# Mutating a minibinder against a methyl-accepting chemotaxis protein

Target, a bacterial methyl-accepting chemotaxis protein (possibly a single domain): MPKTKLYANAKPSKSLKEKFVSQISEIVWKYKLSPDTINLAARDEFTEIQIFDILLKDPELSAEVLSVIDKAIPYPIFFRLCYEERIKGVAAFKRMAADGSGKWLVDEYFATEWMDSTNPAMSLPVALDLKTLYEQMLFMYIDLSPREGEALETLVERVKLIRKHRRELKALEAKMNCEKQFNRKVELNARVREIQERLRLLTVHC

Starting binder: SFSARGMSKEELLASILYFLSKNPEVLFTLKLERDEDDDDDGMKITVTPTNDNEEDKKVMDELVSAL

Modelled complex:
């Protein structure tokens, strides 16, 4: 394969190379889930799903490091971060670009909590094809239940709004705690309650 | 094992991962170490196939040739 084609998939910044060496010990390509390996038919762009174990040097890993790996590989990836006999699942929502380029877009990342694991055998969800399998696996990583009939893409957008409003709320609460004038505190508190209501509406089922 | 020459270490890693992604039946482990013969942020990548068989060795030879 020509080197030029390989470079087109990922071009990380200089600051990123230090993170790779400092945060990651090993990248283990644990499973390749395909029609040949698990007897499930491909559907649409979902021809393979990759399972990676990432052996970490410390418990923190920058999402931008995982993004380099995701952009290099033209398939969905589920990462299992391993540190001191604990594991944490991390996966991006990956989707095909609508512009017909054949390029995968790496969207929002989702992560599980750290869990104790002395046995890495996890059961795959029941699915009839690789697209459905991917969706079911990613649902397990998203800490928000889908509403009735809610597509994966819509759920991801709803989570992104929740994350945005949580950041806004945290910033307003910090500003209010430092505010000494009563009238300004009242105005900030009104804004806080408005954002809290938006969060409530985004998180209720239906 | 591989050390970058004429490309960044991240570009080398991405190239290795892309190449290996096109080999559906072969699984690998990539070990990342600081390359002591390089600059402050040098990186050495060692690629090891999971199984010791002829197909895995052929893939490794192809990888060496592509880089």
């Amino acid at each position: 394969m020509p080197k030029t084609k390989l470079y087109a998939n990922a071009k990380p910044s200089k600051s990123l190379k230090e993170k790779f060496v400092s945060q990651i010990s090993e990248i283990v390509w644990k499973y390749k889930l395909s029609p040949d390996t698990i007897n499930l038919a491909a559907r649409d762009e979902f021809t393979e799903i990759q399972i990676f174990d990432i052996l970490l040097k410390d418990p923190e890993l920058s999402a931008e490091v995982l993004s380099v790996i995701d952009k290099a590989i033209p398939y969905p990836i589920f990462f299992r971060l391993c540190y001191e006999e604990r594991i944490k699942g991390v996966a991006a929502f990956k989707r095909m670009a609508a512009d017909g380029s054949g390029k995968w877009l790496v969207d929002e990342y989702f992560a599980t909590e750290w869990m104790d694991s002395t046995n890495p055998a996890m059961s795959l969800p029941v699915a009839l094809d690789l697209k459905t399998l991917y969706e079911q696996m990613l649902f397990m990583y998203i800490d928000l239940s889908p509403r009735e009939g809610e597509a994966l893409e819509t759920l991801v957008e709803r989570v992104k709004l929740i994350r945005k409003h949580r950041r806004e709320l945290k910033a307003l609460e910090a500003k209010m705690n430092c505010e000494k004038q009563f009238n300004r505190k009242v105005e900030l508190n009104a804004r806080v309650r408005e954002i809290q209501e938006r969060l409530r509406l985004l998180t209720v089922h239906c | 094992s591989f050390s970058a020459r004429g490309m960044s270490k991240e570009e080398l890693l991405a190239s290795i991962l892309y190449f290996l992604s096109k080999n559906p039946e072969v699984l690998f482990t990539l070990k990342l170490e600081r390359d002591e013969d390089d600059d402050d942020d040098g990186m050495k990548i060692t690629v090891t196939p999971t199984n010791d068989n002829e197909e895995d060795k052929k893939v490794m030879d192809e990888l060496v040739s592509a880089l």

Every structure and binding outcome here is computed, and none is measured.

## Step 1: E10R/S21E

In the binder's first helix, Glu10 lies against target Leu16 and Phe20 and hydrogen-bonds to the Lys17 backbone. Binder Ser21 contacts target Trp29 and Ile73. The E10R/S21E variant is predicted to lose much of its affinity. No reliable bound arrangement emerges. Placing a carboxylate against hydrophobic residues may be costly, though the charge reversal could also contribute.

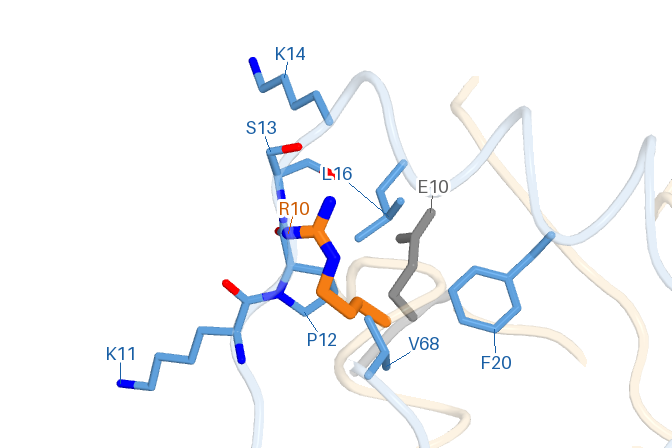
E10R laid onto the parent's pose, with the old side chain gray, the new one orange and target residues, including Leu16, Phe20 and Val68, blue. These views use one predicted model apiece and draw its polar contacts as dashes; the discussion ignores those that don't recur across predictions.

## Step 2: S21T/L32M/A66G

Binder Ser21 meets target Trp29 and Ile73, while Ala66 has no lasting contact. Leu32, in the binder's second strand, touches target Ile24 and pairs with the Ser25 backbone. Modelled binding of S21T/L32M/A66G is far weaker than the parent's. The binder cannot be placed with confidence, so contacts offer no explanation. Glycine may destabilize its second helix.

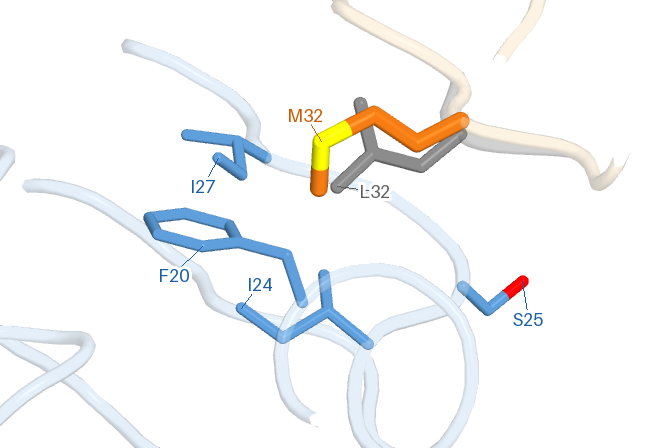
L32M with target Phe20, Ile24, Ser25 and Ile27.

## Step 3: K22I/L27R

Binder Lys22 grazes target Pro74, and loop residue Leu27 lies along target Trp29 through Lys32. Carrying K22I/L27R, the design is expected to bind far more weakly. Ile22 stays peripheral, Arg27 only brushes target Trp29 and Lys30, and binder Val26 loses its hydrogen bond to target Lys32. Lost leucine packing, with a positive charge added near two target lysines, is a plausible cause.

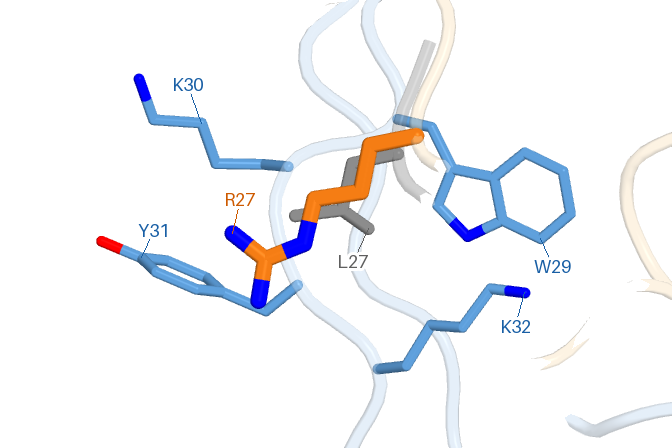
L27R with target Trp29, Lys30, Tyr31 and Lys32.

## Step 4: N23F/E25N

In the same binder loop, the Asn23 backbone hydrogen-bonds to target Lys32, and Glu25 sits near target Asp36. The computed classification of N23F/E25N is affinity-enhancing, and it becomes the parent. Phe23 keeps the backbone bond, while Asn25 has no persistent partner. Relieving repulsion between two carboxylates may help, but neither mutation is tested alone.

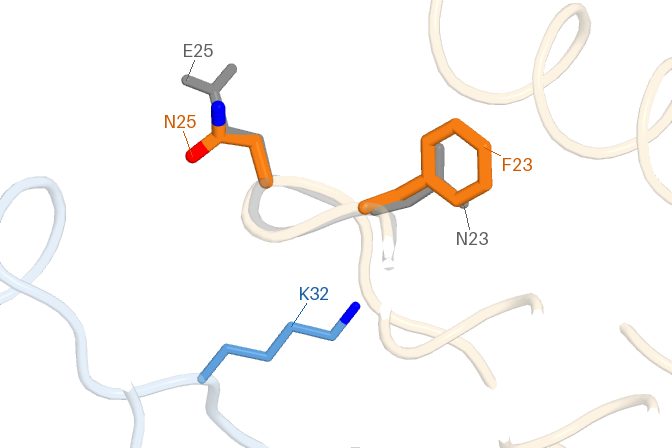
N23F/E25N with target Lys32.

## Step 5: F28W/R34H

On the binder's second strand, Phe28 pairs with the backbone of target Trp29, and Arg34 forms a salt bridge with target Glu18. Prediction marks F28W/R34H as strongly affinity-lowering. Trp28 keeps the pairing and contacts target Ile27, Trp29 and Phe52, while His34 meets target Val21. The binder moves, taking its Leu17 and Leu20 off target Trp29, so the indole may gain packing at the helix's expense.

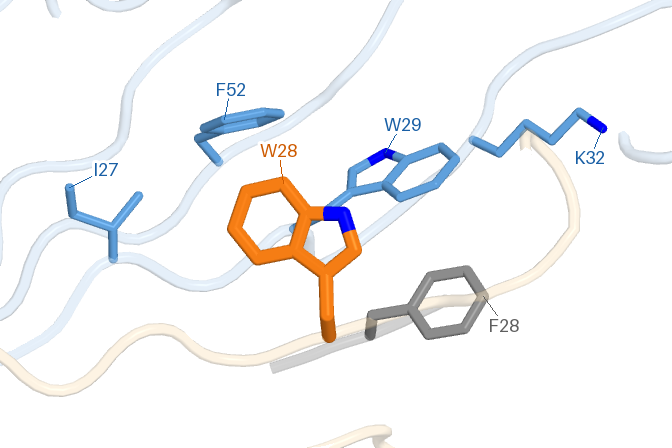
F28W with target Ile27, Trp29, Lys32 and Phe52.

## Step 6: E10D/M43I

Binder Glu10 contacts target Leu16 and Lys17, and Met43, on the third strand, rests against target Val21. E10D/M43I is predicted to keep about the parent's affinity and is not retained. Asp10 instead meets target Phe20 and Val68, and Ile43 still covers Val21. Both mutations preserve side-chain character, which may explain the tolerance.

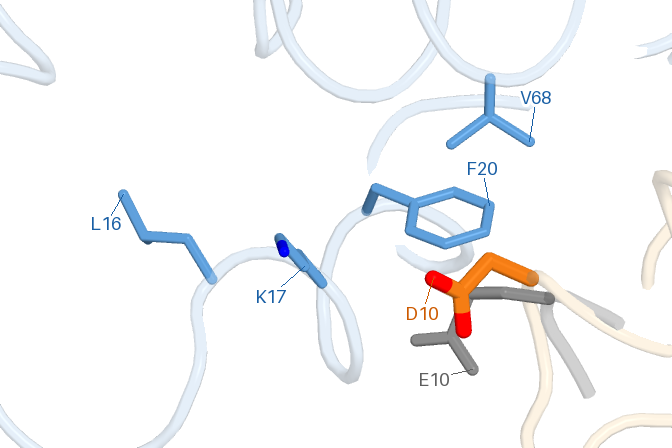
E10D with target Leu16, Lys17, Phe20 and Val68.

## Step 7: L17E/D41A

Binder Leu17 faces target Trp29, Ile69 and Ile73, and loop residue Asp41 makes a backbone hydrogen bond to target Lys17. Computed binding of L17E/D41A is on par with that of the parent, which stays. Glu17 skims target Ala72, and Ala41 touches target Glu18. The binder resettles with its Lys9 and Leu12 against target Phe20, perhaps offsetting the lost leucine contacts.

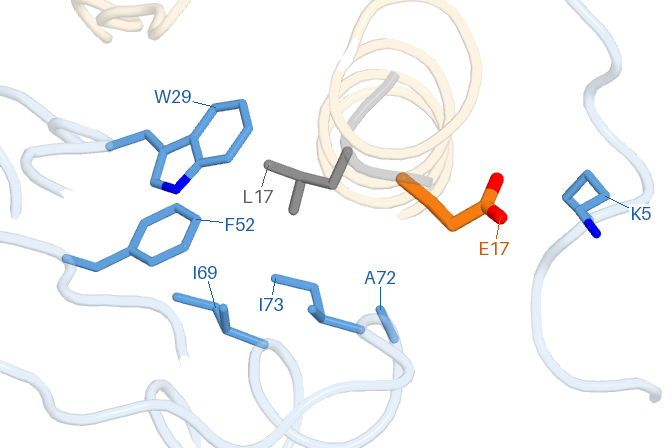
L17E with target Trp29, Ile69, Ala72 and Ile73.

## Step 8: K9R/F28L/K31A

Binder Lys9 touches target Lys17, Phe28 pairs with target Trp29, and Lys31 lies against target Glu26. With K9R/F28L/K31A, the design is expected to be a weaker binder. Although the binder repositions, Arg9 and Leu28 keep the old contacts, whereas Ala31 hardly reaches target Glu26. Removing a long, positive side chain beside that glutamate may contribute.

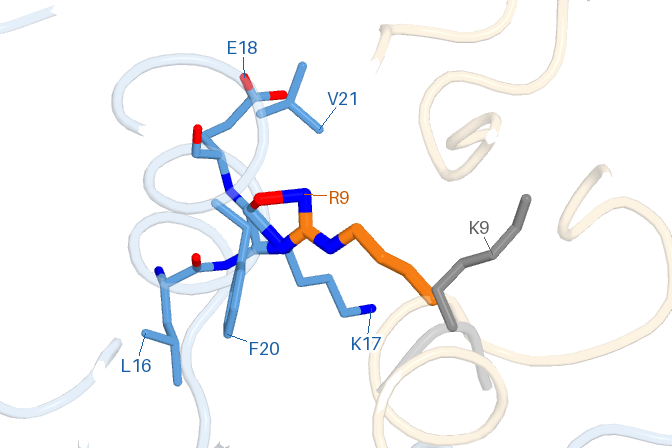
K9R with target Leu16, Lys17, Glu18, Phe20 and Val21.

## Step 9: E33V/R34Y

Binder Glu33 grazes target Val21, and Arg34 bridges to target Glu18. E33V/R34Y is classed by prediction as affinity-reducing. Val33 has no stable contact, Tyr34 leans on target Val21, and binder Lys9 leaves target Lys17. The salt bridge disappears, but the contacts do not establish that as the cause.

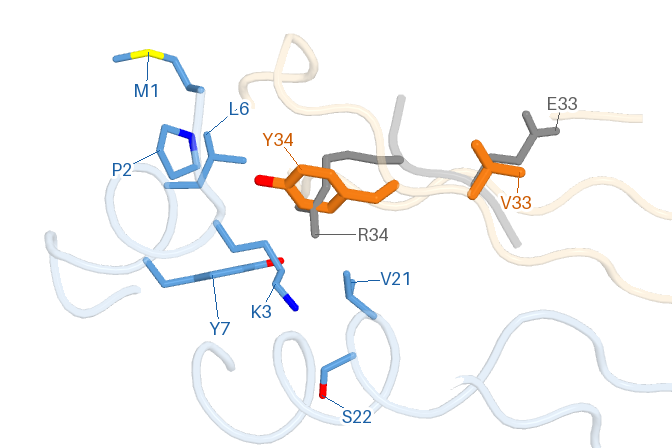
E33V/R34Y with target residues including Val21 and Ser22.

## Step 10: L17Y/P24Q/L32F

Binder Leu17 contacts target Trp29, Ile69 and Ile73, Pro24 skims target Lys32 and Glu48, and Leu32 meets target Phe20 and Ile24. L17Y/P24Q/L32F is modelled as affinity-preserving, and the parent stays. In an altered pose, Tyr17 touches target Ala72, Gln24 hydrogen-bonds to target Gln50, and Phe32 covers target Ile24, Ser25 and Ile27. These gains may balance the helix's lost packing against target Trp29.

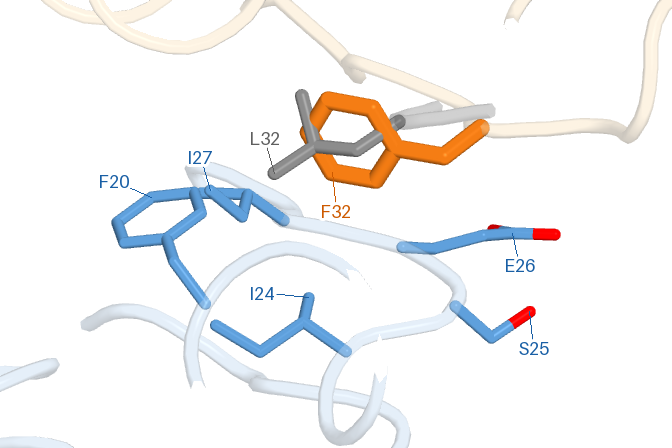
L32F with target Phe20, Ile24, Ser25 and Ile27.

## Step 11: L17F/L32Y

Binder Leu17 again starts against target Trp29, Ile69 and Ile73, and Leu32 against target Phe20 and Ile24. L17F/L32Y is predicted to lose affinity sharply. The binder shifts, with Phe17 retaining both isoleucine contacts. Tyr32 meets target Phe20 and Ile27 but lacks the backbone bond to Ser25, suggesting that the strand pairing frays.

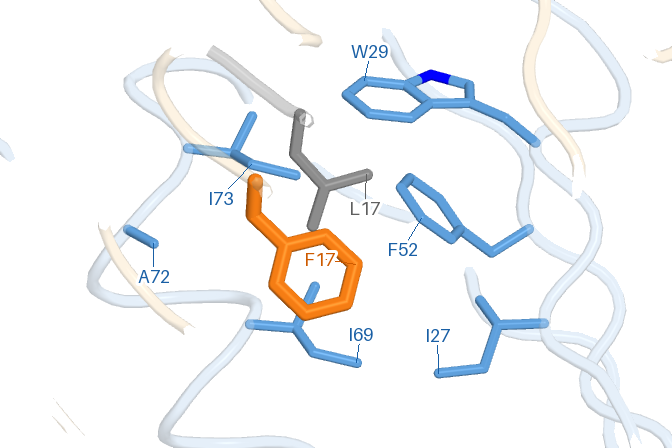
L17F with target Trp29, Phe52, Ile69 and Ile73.

## Step 12: S3V/L17R

Ser3, on the binder's first strand, has no regular target partner, while Leu17 occupies the patch formed by target Trp29, Ile69 and Ile73. Modelled binding of S3V/L17R is stronger than the parent's, and both mutations are carried forward. Val3 remains unengaged, but Arg17 contacts target Ala72 and hydrogen-bonds to its backbone. The helix resettles, bringing binder Lys9 and Leu12 onto target Phe20. Similar movement brings no gain in step 7, so the hydrogen bond may make the difference, although Val3 could help the fold.

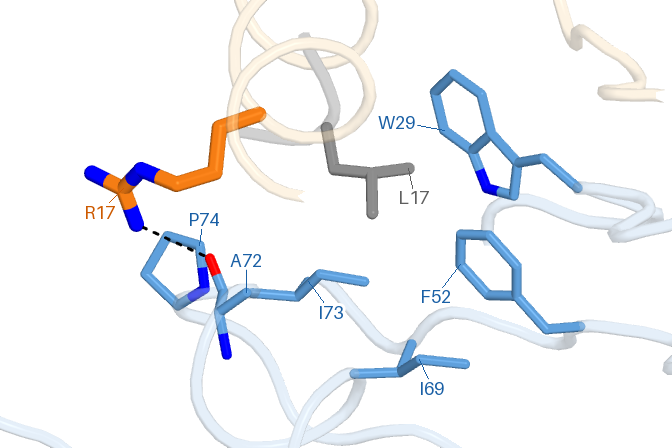
L17R with target Trp29, Ile69, Ala72 and Ile73.

## Step 13: P24L/E33Y

Binder Pro24 now makes a backbone hydrogen bond to target Lys32, and Glu33 brushes target Val21. Carrying P24L/E33Y, the design is expected to bind much more weakly. Neither new residue holds a target contact, and binder Lys9 and Leu12 slide off target Phe20. Proline may help shape the loop in this pose, though its replacement is tolerated in step 10.

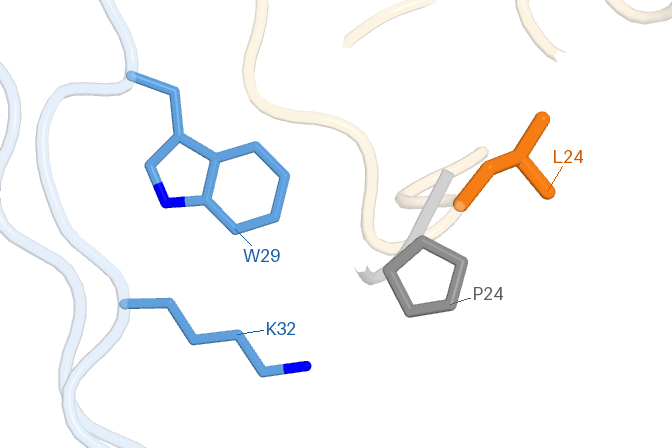
P24L with target Trp29 and Lys32.

## Step 14: R17L/F23N

Binder Arg17 bonds to the backbone of target Ala72, and Phe23 lightly touches target Trp29. The computed classification of R17L/F23N is affinity-reducing. Both restored residues recover their starting contacts, while binder Lys9 and Leu12 leave target Phe20. Because Val3 and Asn25 remain, the result suggests that Arg17, Phe23 or both contribute to the parent's advantage.

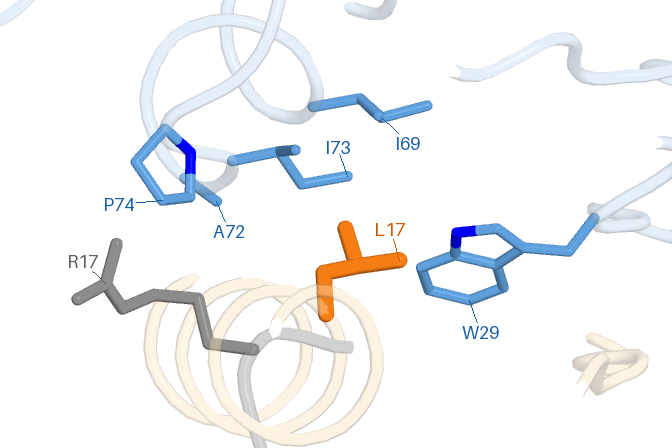
R17L with target Trp29, Ile69, Ala72 and Ile73.

## Step 15: K31E/D38A

Binder Lys31 lies against target Glu26, while loop residue Asp38 has no lasting contact. Prediction marks K31E/D38A as affinity-lowering. Ala38 stays unengaged, and Glu31 puts its carboxylate beside that of target Glu26. Repulsion is a likely cause and, together with step 8, suggests a preference for lysine here.

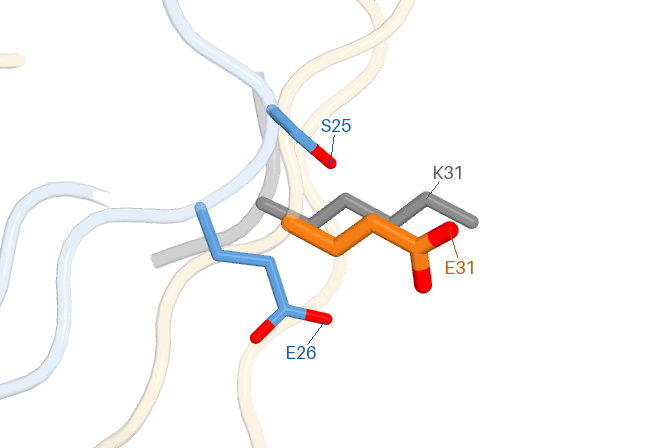
K31E with target Ser25 and Glu26.

## Step 16: S8T/L27I

In the binder's loops, Ser8 skims target Lys17, and Leu27 rests on target Trp29 and Tyr31. S8T/L27I is predicted to suffer a large loss of affinity. No dependable complex emerges to show why. Branching next to the backbone may suit one or both loops poorly, and step 3 also points toward Leu27.

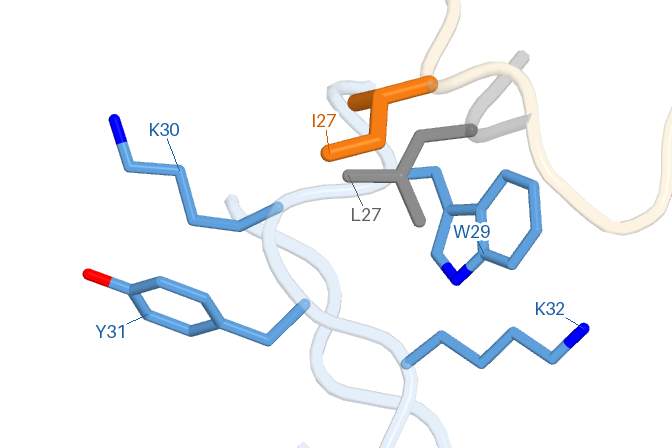
L27I with target Trp29, Lys30, Tyr31 and Lys32.

## Step 17: K22Q/R34E/D61A

Binder Lys22 and Asp61, one in each helix, lack persistent target contacts, while Arg34 bridges to target Glu18. Computed binding of K22Q/R34E/D61A is stronger than the parent's, and all three are kept. None of the new residues engages the target steadily, so the benefit appears indirect. The binder repositions, with Lys9 reaching target Val21, Leu13 meeting target Leu16, and Glu10 forming a salt bridge with target Lys17. No single mutation can be credited.

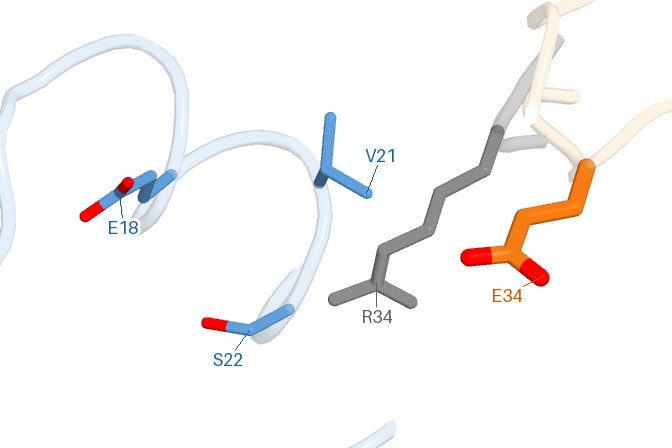
R34E with target Glu18, Val21 and Ser22.

## The resulting design

The best design carries S3V/L17R/K22Q/N23F/E25N/R34E/D61A: SFVARGMSKEELLASIRYFLSQFPNVLFTLKLEEDEDDDDDGMKITVTPTNDNEEDKKVMAELVSAL

It is predicted to bind far better than the starting binder, through a confidently modelled interface.

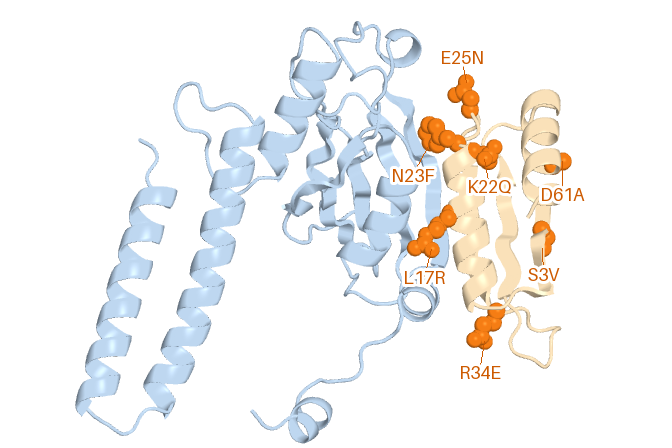
The final complex, with the target pale blue, the binder pale orange and side chains that differ from the start as orange spheres.

## What this target wants

The predictions favor a binder that pairs a strand with the target's strand and lays a helix over the neighboring hydrophobic surface. Binder Phe28, Leu30 and Leu32 make backbone bonds to target Trp29, Ile27 and Ser25, respectively. Along this stretch, the models favor leucine at binder position 27, phenylalanine at 28, lysine at 31 beside target Glu26, and a nonpolar residue at 32 that preserves the pairing.

On the binder helix, aliphatic Leu13, Ile16 and Leu20 cover target Leu16, Phe20, Val68, Ile69 and Ile73, while acidic Glu10 complements target Lys17. Binder position 17 tolerates varied chemistry, with arginine favored, although it ends up against target Val68 without its earlier hydrogen bond. The following loop does well with aromatic Phe23 against target Trp29, Gln50, Ile73 and Tyr75, and neutral Asn25 bonding to target Lys32. Methionine or isoleucine at binder position 43 covers target Val21.

The predictions argue against acidic residues at binder positions 25 and 31, replacing Ser21 or Leu27, tryptophan at 28 and tyrosine at 32. Each warning is an inference from mutations made in combination.